Target, an integrase SAM-like N-terminal domain-containing protein from Gammaproteobacteria: MITEKINKKPIIAEMREVMRRMNYAYKTENTYCDWVKRFIKFSGMKDRSELFEDSESKVETFLTDLTVRQNVAASTQNQAFNALVFLYKPKSKNRTTQPKKYQSKS

Starting design, an 82-residue minibinder: MSLEELAKKIVETKDDEAYNEFKSKMFDLIASVKDPELKEDARYLLGWVEDKKFFEPEDPEKDWKEVKEVYDEVKEKYEKEQ

Co-folded model of the target and the binder:
């Protein structure tokens, strides 16, 4: 019960706040949030905790679908990738914990 | 339909048309206000409405109460800027 309340933090609101504090342009903020919402819907996520379960697999599946099934341009897939990297970016300042392609490490 | 009425409809019914209208009006509002803190608060309000729309709801009345608190703070600042 208490754990469920903690896991219900407003993820998109927090993402917008962080991007604002990091001085991202509003257009970029909206683009990144739109990619995150598409990722959530594509993966069928209903609970915020699912973002942190098998994250690398979910991201890879989503990005592959963009290219293979939706035939999006490379620049469009890169935009989606960057948004998801930002979503999963660790709060730590330790550079060695960040994966080359994804930021889904705990 | 007002921003408040749109936000309430989105939170309670997850209505896609209301969300599209709300987002459009919020984009216009954010572009028109001058106070950087008000722009930030408006972006935060937009994010709250989006969280309630795209993740599983707990309770529509509780969810609206939470969003309403953020909405009222933005509304108060907006009215002062006029």
């Amino acid at each position: 019960m208490i754990t469920e309340k903690i896991n219900k933090k407003p993820i998109i609101a927090e993402m917008r706040e962080v991007m604002r504090r990091m001085n991202y342009a509003y257009k970029t903020e909206n683009t990144y949030c739109d990619w995150v919402k598409r990722f959530i819907k594509f993966s069928g996520m209903k609970d915020r905790s699912e973002l942190f379960e098998d994250s690398e697999s979910k991201v890879e599946t989503f990005l592959t679908d963009l290219t293979v099934r939706q035939n999006v341009a490379a620049s469009t897939q890169n935009q989606a990738f960057n948004a998801l990297v930002f979503l999963y970016k660790p709060k730590s300042k330790n550079r060695t914990t960040q994966p080359k392609k994804y930021q889904s490490k705990s | 339909m007002s921003l408040e009425e749109l936000a309430k409809k989105i939170v309670e019914t997850k209505d896609d048309e209301a969300y599209n209208e709300f987002k459009s009006k919020m984009f216009d509002l954010i572009a028109s206000v001058k106070d950087p803190e008000l722009k930030e608060d408006a972006r935060y309000l937009l994010g709250w409405v989006e969280d309630k729309k795209f993740f599983e709801p707990e309770d529509p009345e509780k969810d609206w109460k939470e969003v309403k608190e953020v909405y009222d703070e933005v509304k108060e600042k907006y009215e002062k800027e006029q």

The site was largely basic. Target R16, R20, K37 and K41 lay on helices, near the nonpolar I11, I12 and I40 and a loop running from G44 to D47. The binder faced it with helices 2 and 3 and the loop after them. All structures and binding effects here were computed, and none was measured. Each variant was built on and compared with the best design so far, called the reference.

Following E40K/F55N, the binder was predicted to bind more weakly. E40, in helix 3, had touched target R20 near E17, while the loop residue F55 had nestled among target I40, K46, D47, R48 and L51. The variant had no reliable placement, and either the charge reversal or the missing ring could have been responsible.

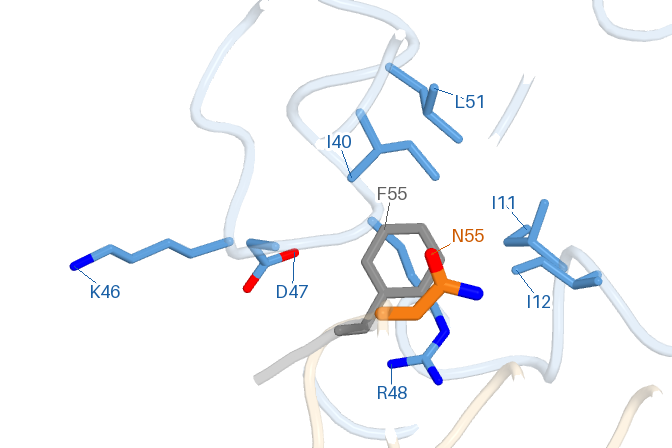
F55N overlaid on the earlier pose near target I40, R48 and L51, with the old side chain gray, the new one orange and target residues blue. These views use one predicted model apiece and draw its polar contacts as dashes; the description keeps to bonds found in a majority of the models.

Predicted binding after K23E/R43E improved. In helix 2, K23 had paired with target D34 but sat close to K37; E23 formed salt bridges with target R16 and K37. In helix 3, R43 had bridged to target E29 but crowded the like-charged R20, which E43 now paired with. Better charge matching may have helped, though the pose also shifted and neither mutation was tested alone. This became the reference.

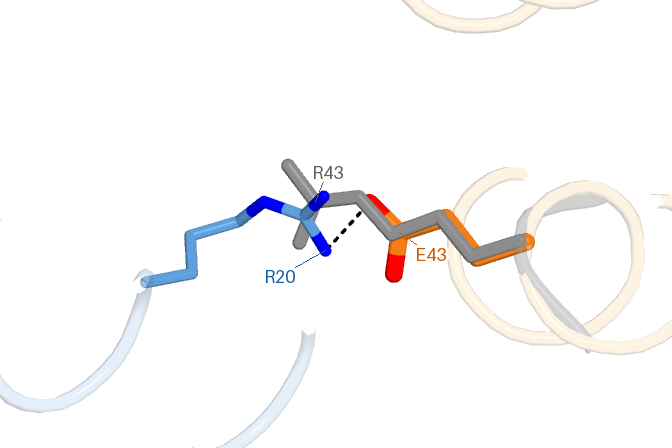
R43E beside target R20, with the old binder overlaid on the new pose.

With D41Q/F55M, the binder ended up binding much worse in the prediction. D41, in helix 3, had touched target I2, and F55 now lay against target I11, I40 and M45 through R48. No dependable complex emerged. Flexible methionine may have been a poor substitute for a flat ring, though D41Q could have contributed.

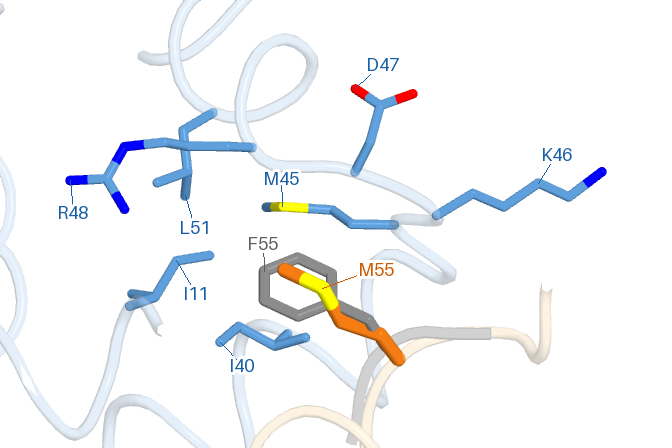
F55M with target I11, I40, M45 and R48.

Once Y44F/F55W was in the sequence, expected affinity was far lower, and the binder's position became uncertain. Y44, in helix 3, had held no lasting target contact. Suspicion therefore fell more on tryptophan, which may have been too bulky for the space around F55.

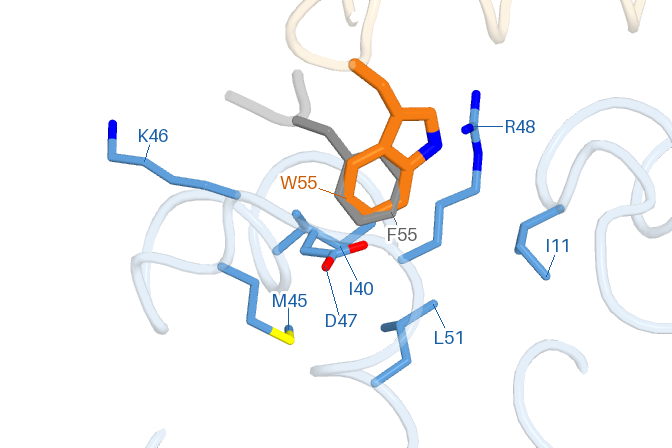
F55W among target I11, I40 and M45 through R48.

D51I, compared with the reference, produced much looser predicted binding and no trustworthy pose. D51, in helix 3, touched target P10 in the reference, and in the starting design it had also hydrogen-bonded to the backbone of target I11, I12 and A13. Isoleucine cannot make such side-chain bonds, so this spot probably needed a polar group despite its nonpolar neighbours.

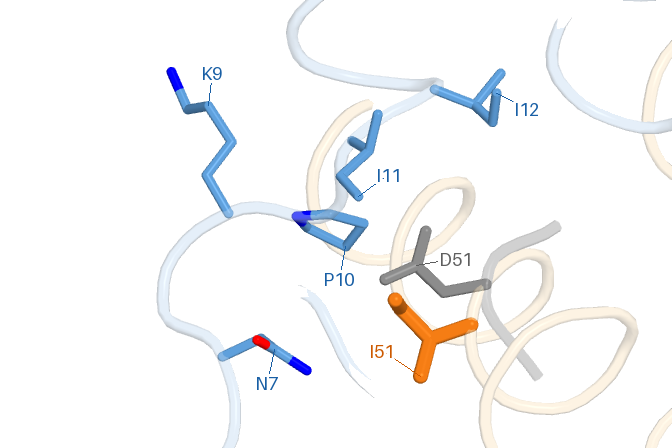
D51I near target P10, I11 and I12.

Following E23Q/E40D, the modelled binder bound far more weakly. Neutral Q23 only grazed target R16 and K37, where E23 had made salt bridges. The shorter D40 left the vicinity of target E17 and found no stable partner. The pose shifted and binder D41 lost target I2, so the cost could not be assigned to one position.

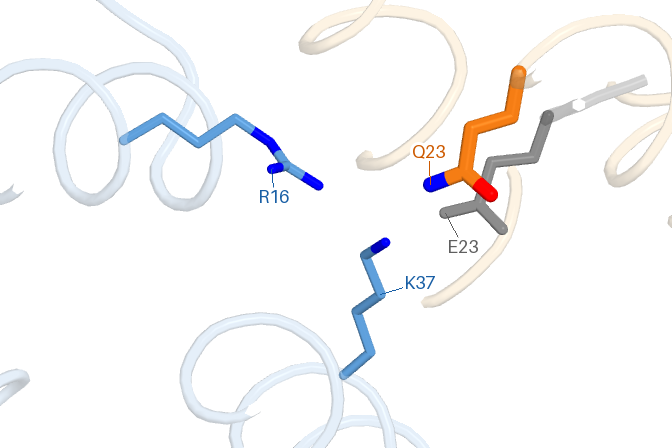
E23Q with target R16 and K37.

Computed binding after F54Y/E73L deteriorated. At the end of helix 3, Y54 kept the ring's contact with target K37 and added K41, while binder E56 gained contact with target K46. In helix 4, L73 gave up the contact E73 had made with target I2. These changes did not clearly explain the decline.

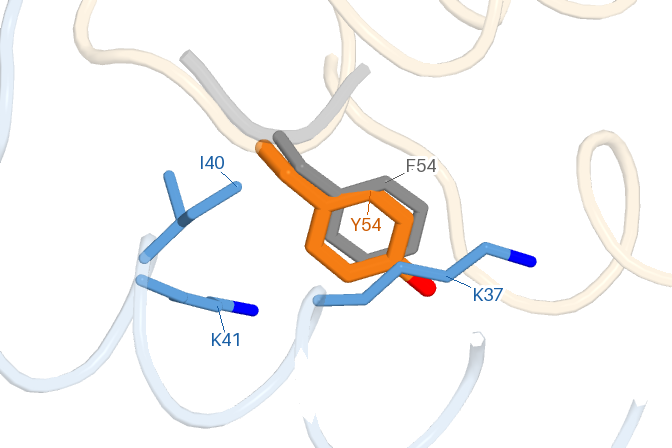
F54Y beside target K37, I40 and K41.

With F55N alone, the binder was predicted to bind much worse and could not be placed with confidence. Losing the ring was thus enough to undo the modelled interface. A small amide presumably could not fill the space between target I11, I40 and the M45 to R48 stretch.

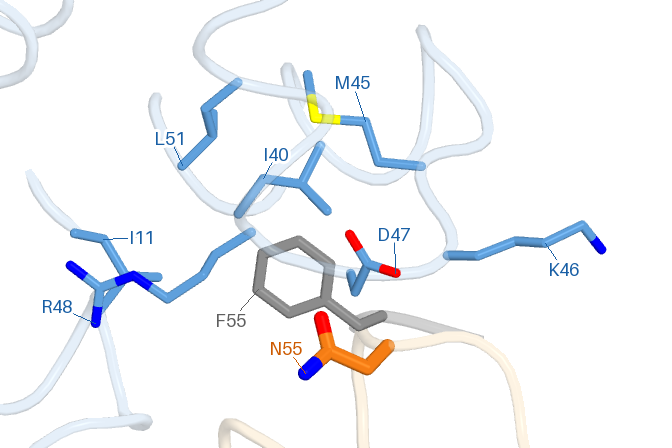
F55N overlaid on the earlier pose, with target I11, I40, M45 and R48.

Once D41Y/F55V was in, predicted affinity was far lower, with no settled binding mode. Tyrosine added bulk where D41 had met target I2. Valine kept position 55 nonpolar but was probably too short to cover the same surface, although the two effects were not separated.

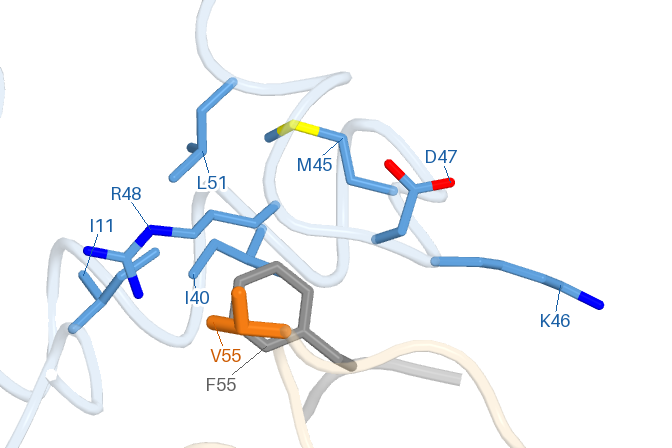
F55V near target I11, I40 and L51.

E50S produced much looser computed binding than the reference, and the pose was no longer well defined. From helix 3, E50 had rested against target I12 and formed salt bridges with R16 and K37. Serine lacks both the charge and the reach, which likely explained the loss.

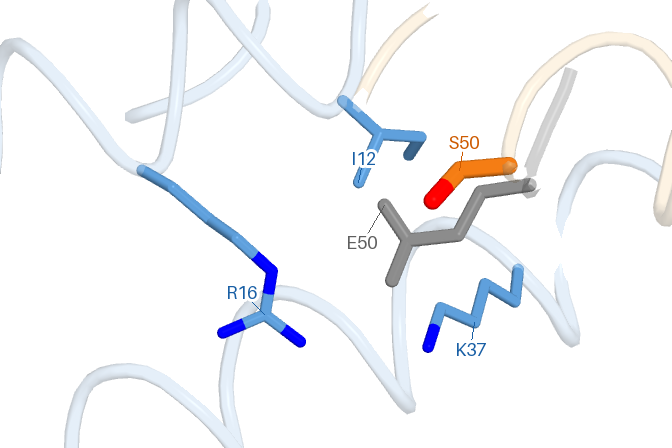
E50S with target I12, R16 and K37.

Following A31Q/E56K, the binder was expected to bind more strongly. Position 31, in helix 2, had no persistent target contact before or after. In the loop, K56 retained the backbone-to-backbone hydrogen bond with target M45 and added contact with G44. That may have helped, but neither mutation was isolated. Both were carried forward.

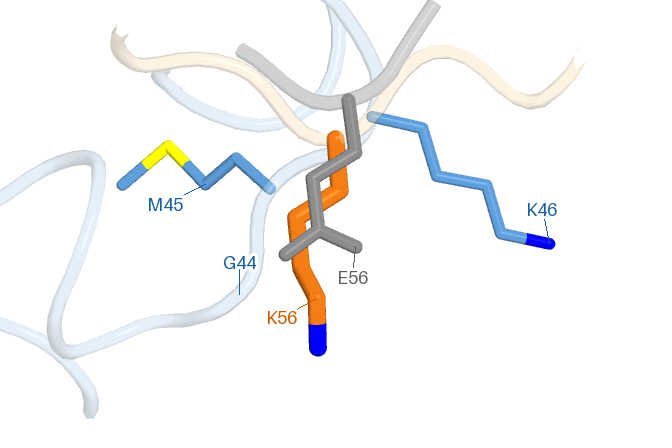
E56K beside target G44, M45 and K46.

Modelled binding after E23K improved, and this return to the starting residue became the reference. Lysine regained the salt bridge with target D34, which E23 had sat unfavourably near, but faced the like charges of R16 and K37. The pose shifted, bringing binder I30 and Q31 against target Y26 and binder K39 against target R20. The gain may have come from this overall fit, and it suggested that R43E had driven the earlier paired improvement.

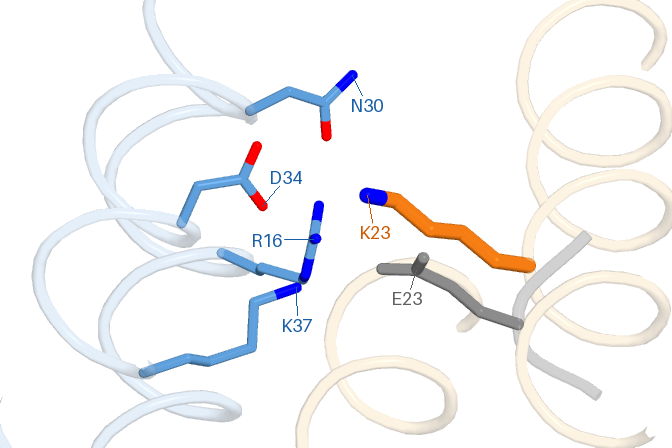
E23K with target R16, N30, D34 and K37.

With Y19R/L46Y/E50T, the binder ended up far worse in predicted binding, without a credible pose. Y19, in helix 2, had hydrogen-bonded to target K37, and L46, in helix 3, had leaned on target R16. The variant put a positive charge near the former and a larger ring near the latter, and removed the acid that paired with both. Any of these could have hurt.

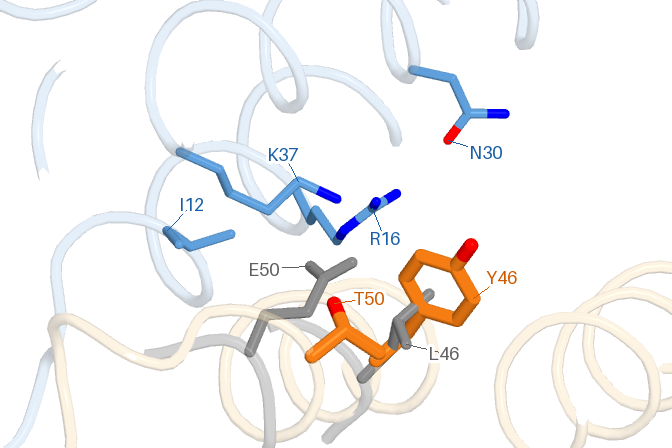
E50T and L46Y overlaid on the earlier pose, with target I12, R16 and K37.

Once W48L/E50D was in the sequence, computed affinity was much lower. In helix 3, W48 had covered target P10 and A13, whereas L48 merely brushed P10. D50 kept target I12 and the K37 salt bridge but lost R16, and the pose shifted. Aspartate may have been too short to serve both basic residues, though the smaller residue at 48 confounded the comparison.

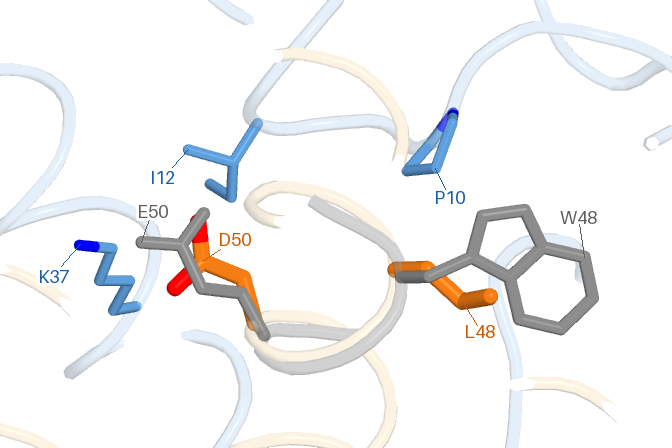
E50D and W48L near target P10, I12 and K37, with the old binder overlaid on the new pose.

E50N/K56A produced far looser predicted binding than the reference and left the docking unresolved. Asparagine could not reproduce the salt bridges from E50 to target R16 and K37, consistent with the serine result. Alanine also removed most of a side chain at a position that had touched target K46.

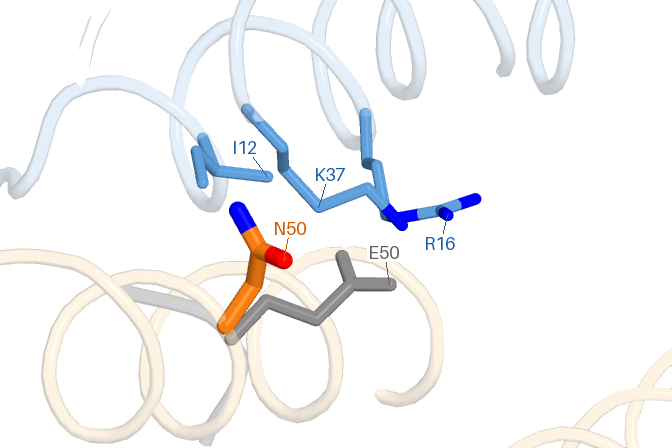
E50N overlaid on the earlier pose, with target I12, R16 and K37.

Following E40G/K56R, the binder was modelled as binding much more weakly. In this reference, E40 lay against target R20 and formed a salt bridge with R21; glycine scarcely reached R20 and may also have loosened helix 3. R56 stayed against target K46, and its backbone hydrogen bond moved there from M45. Binder K39 lost target R20, and binder E43 no longer rested on target R16.

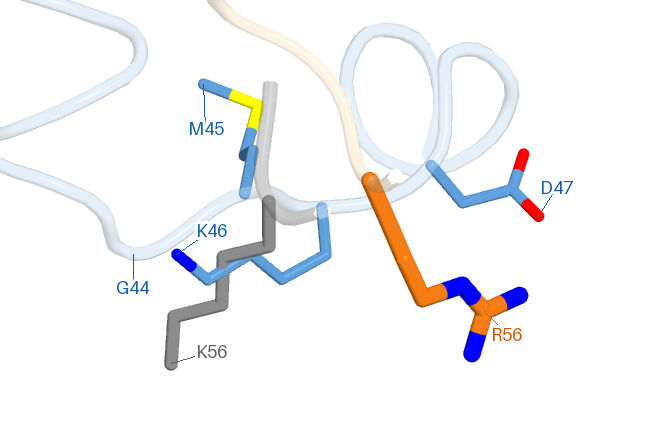
K56R beside target G44, M45, K46 and D47.

Predicted binding after E40F/F55L deteriorated sharply. F40 lay against target E17 and R21 but could not form the salt bridge. L55 retained only target I40, losing I11, M45 through R48, and L51. Even a sizeable aliphatic residue thus covered much less than phenylalanine, though both mutations may have cost affinity.

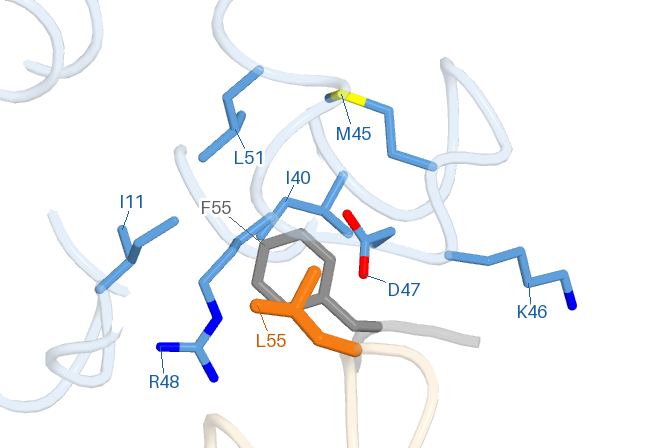
F55L among target I11, I40, R48 and L51.

With E43Y/W48L/D51E, the binder ended up binding better in the prediction, and all three mutations were kept. Y43 stayed against target R16 and R20, giving up the salt bridges but also the like-charge approach to E29; aromatic rings can stack well with arginine. L48 again made little contact with target P10. E51 touched target P10 and kept the hydrogen bond to the I11 backbone, losing those to I12 and A13. In the shifted pose, binder K23 hydrogen-bonded to target N30, F27 met target R16, and Y44 met target K5. No single mutation could be credited, but leucine's tolerance here pointed to E50D as the likelier problem in the earlier pair.

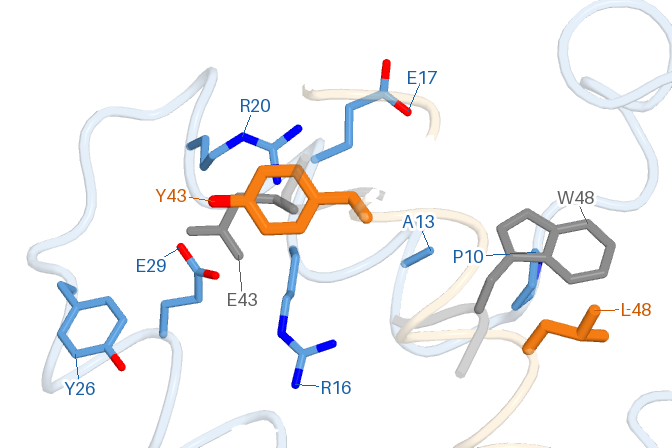
E43Y and W48L with target P10, A13, R16, R20 and E29.

Once Y19D/D41I was in, expected affinity was far lower, and no convincing pose remained. The variant replaced the tyrosine that hydrogen-bonded to target K37 and the aspartate that touched target I2. An acid near lysine and a nonpolar residue near isoleucine looked reasonable, so the contacts offered no clear explanation.

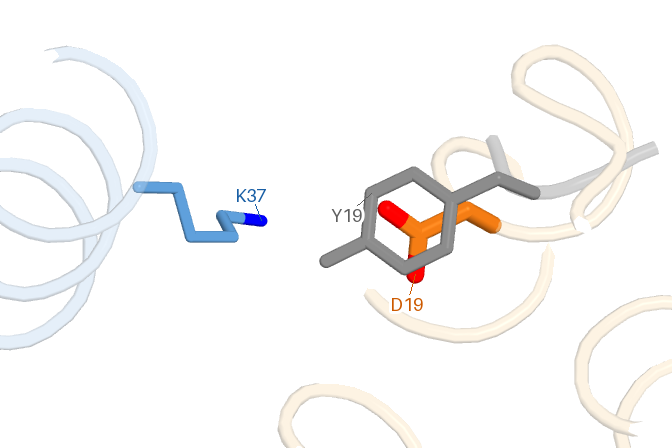
Y19D beside target K37.

The best design was therefore the E43Y/W48L/D51E variant, which differed from the start by A31Q/R43Y/W48L/D51E/E56K. It had a confidently modelled interface and was predicted to bind far better than the starting design.

Final sequence: MSLEELAKKIVETKDDEAYNEFKSKMFDLIQSVKDPELKEDAYYLLGLVEEKKFFKPEDPEKDWKEVKEVYDEVKEKYEKEQ

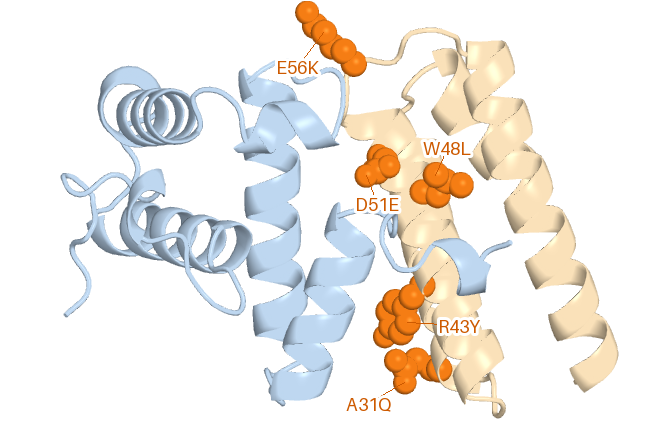
The final complex, with the target pale blue, the binder pale orange and side chains that differ from the start shown as orange spheres.

The predictions most clearly favored phenylalanine at binder position 55, set between target I11, I40 and the M45 to R48 stretch, and glutamate at 50, long enough to pair with both target R16 and K37. Every variant that changed either lost ground. At 51 they favored an acid able to hydrogen-bond to the target backbone at I11, and disfavored isoleucine. Lysine was preferred to glutamate at 23, opposite target D34.

With less certainty, because the mutations came in groups, they favored tyrosine or glutamate over arginine at 43 beside target R20, lysine at 56 along the target loop, and retaining Y19, E40, D41 and F54. The large ring at 48 appeared dispensable. The changes to avoid were shrinking, enlarging or dearomatizing F55, shortening or neutralizing E50, and making position 51 nonpolar.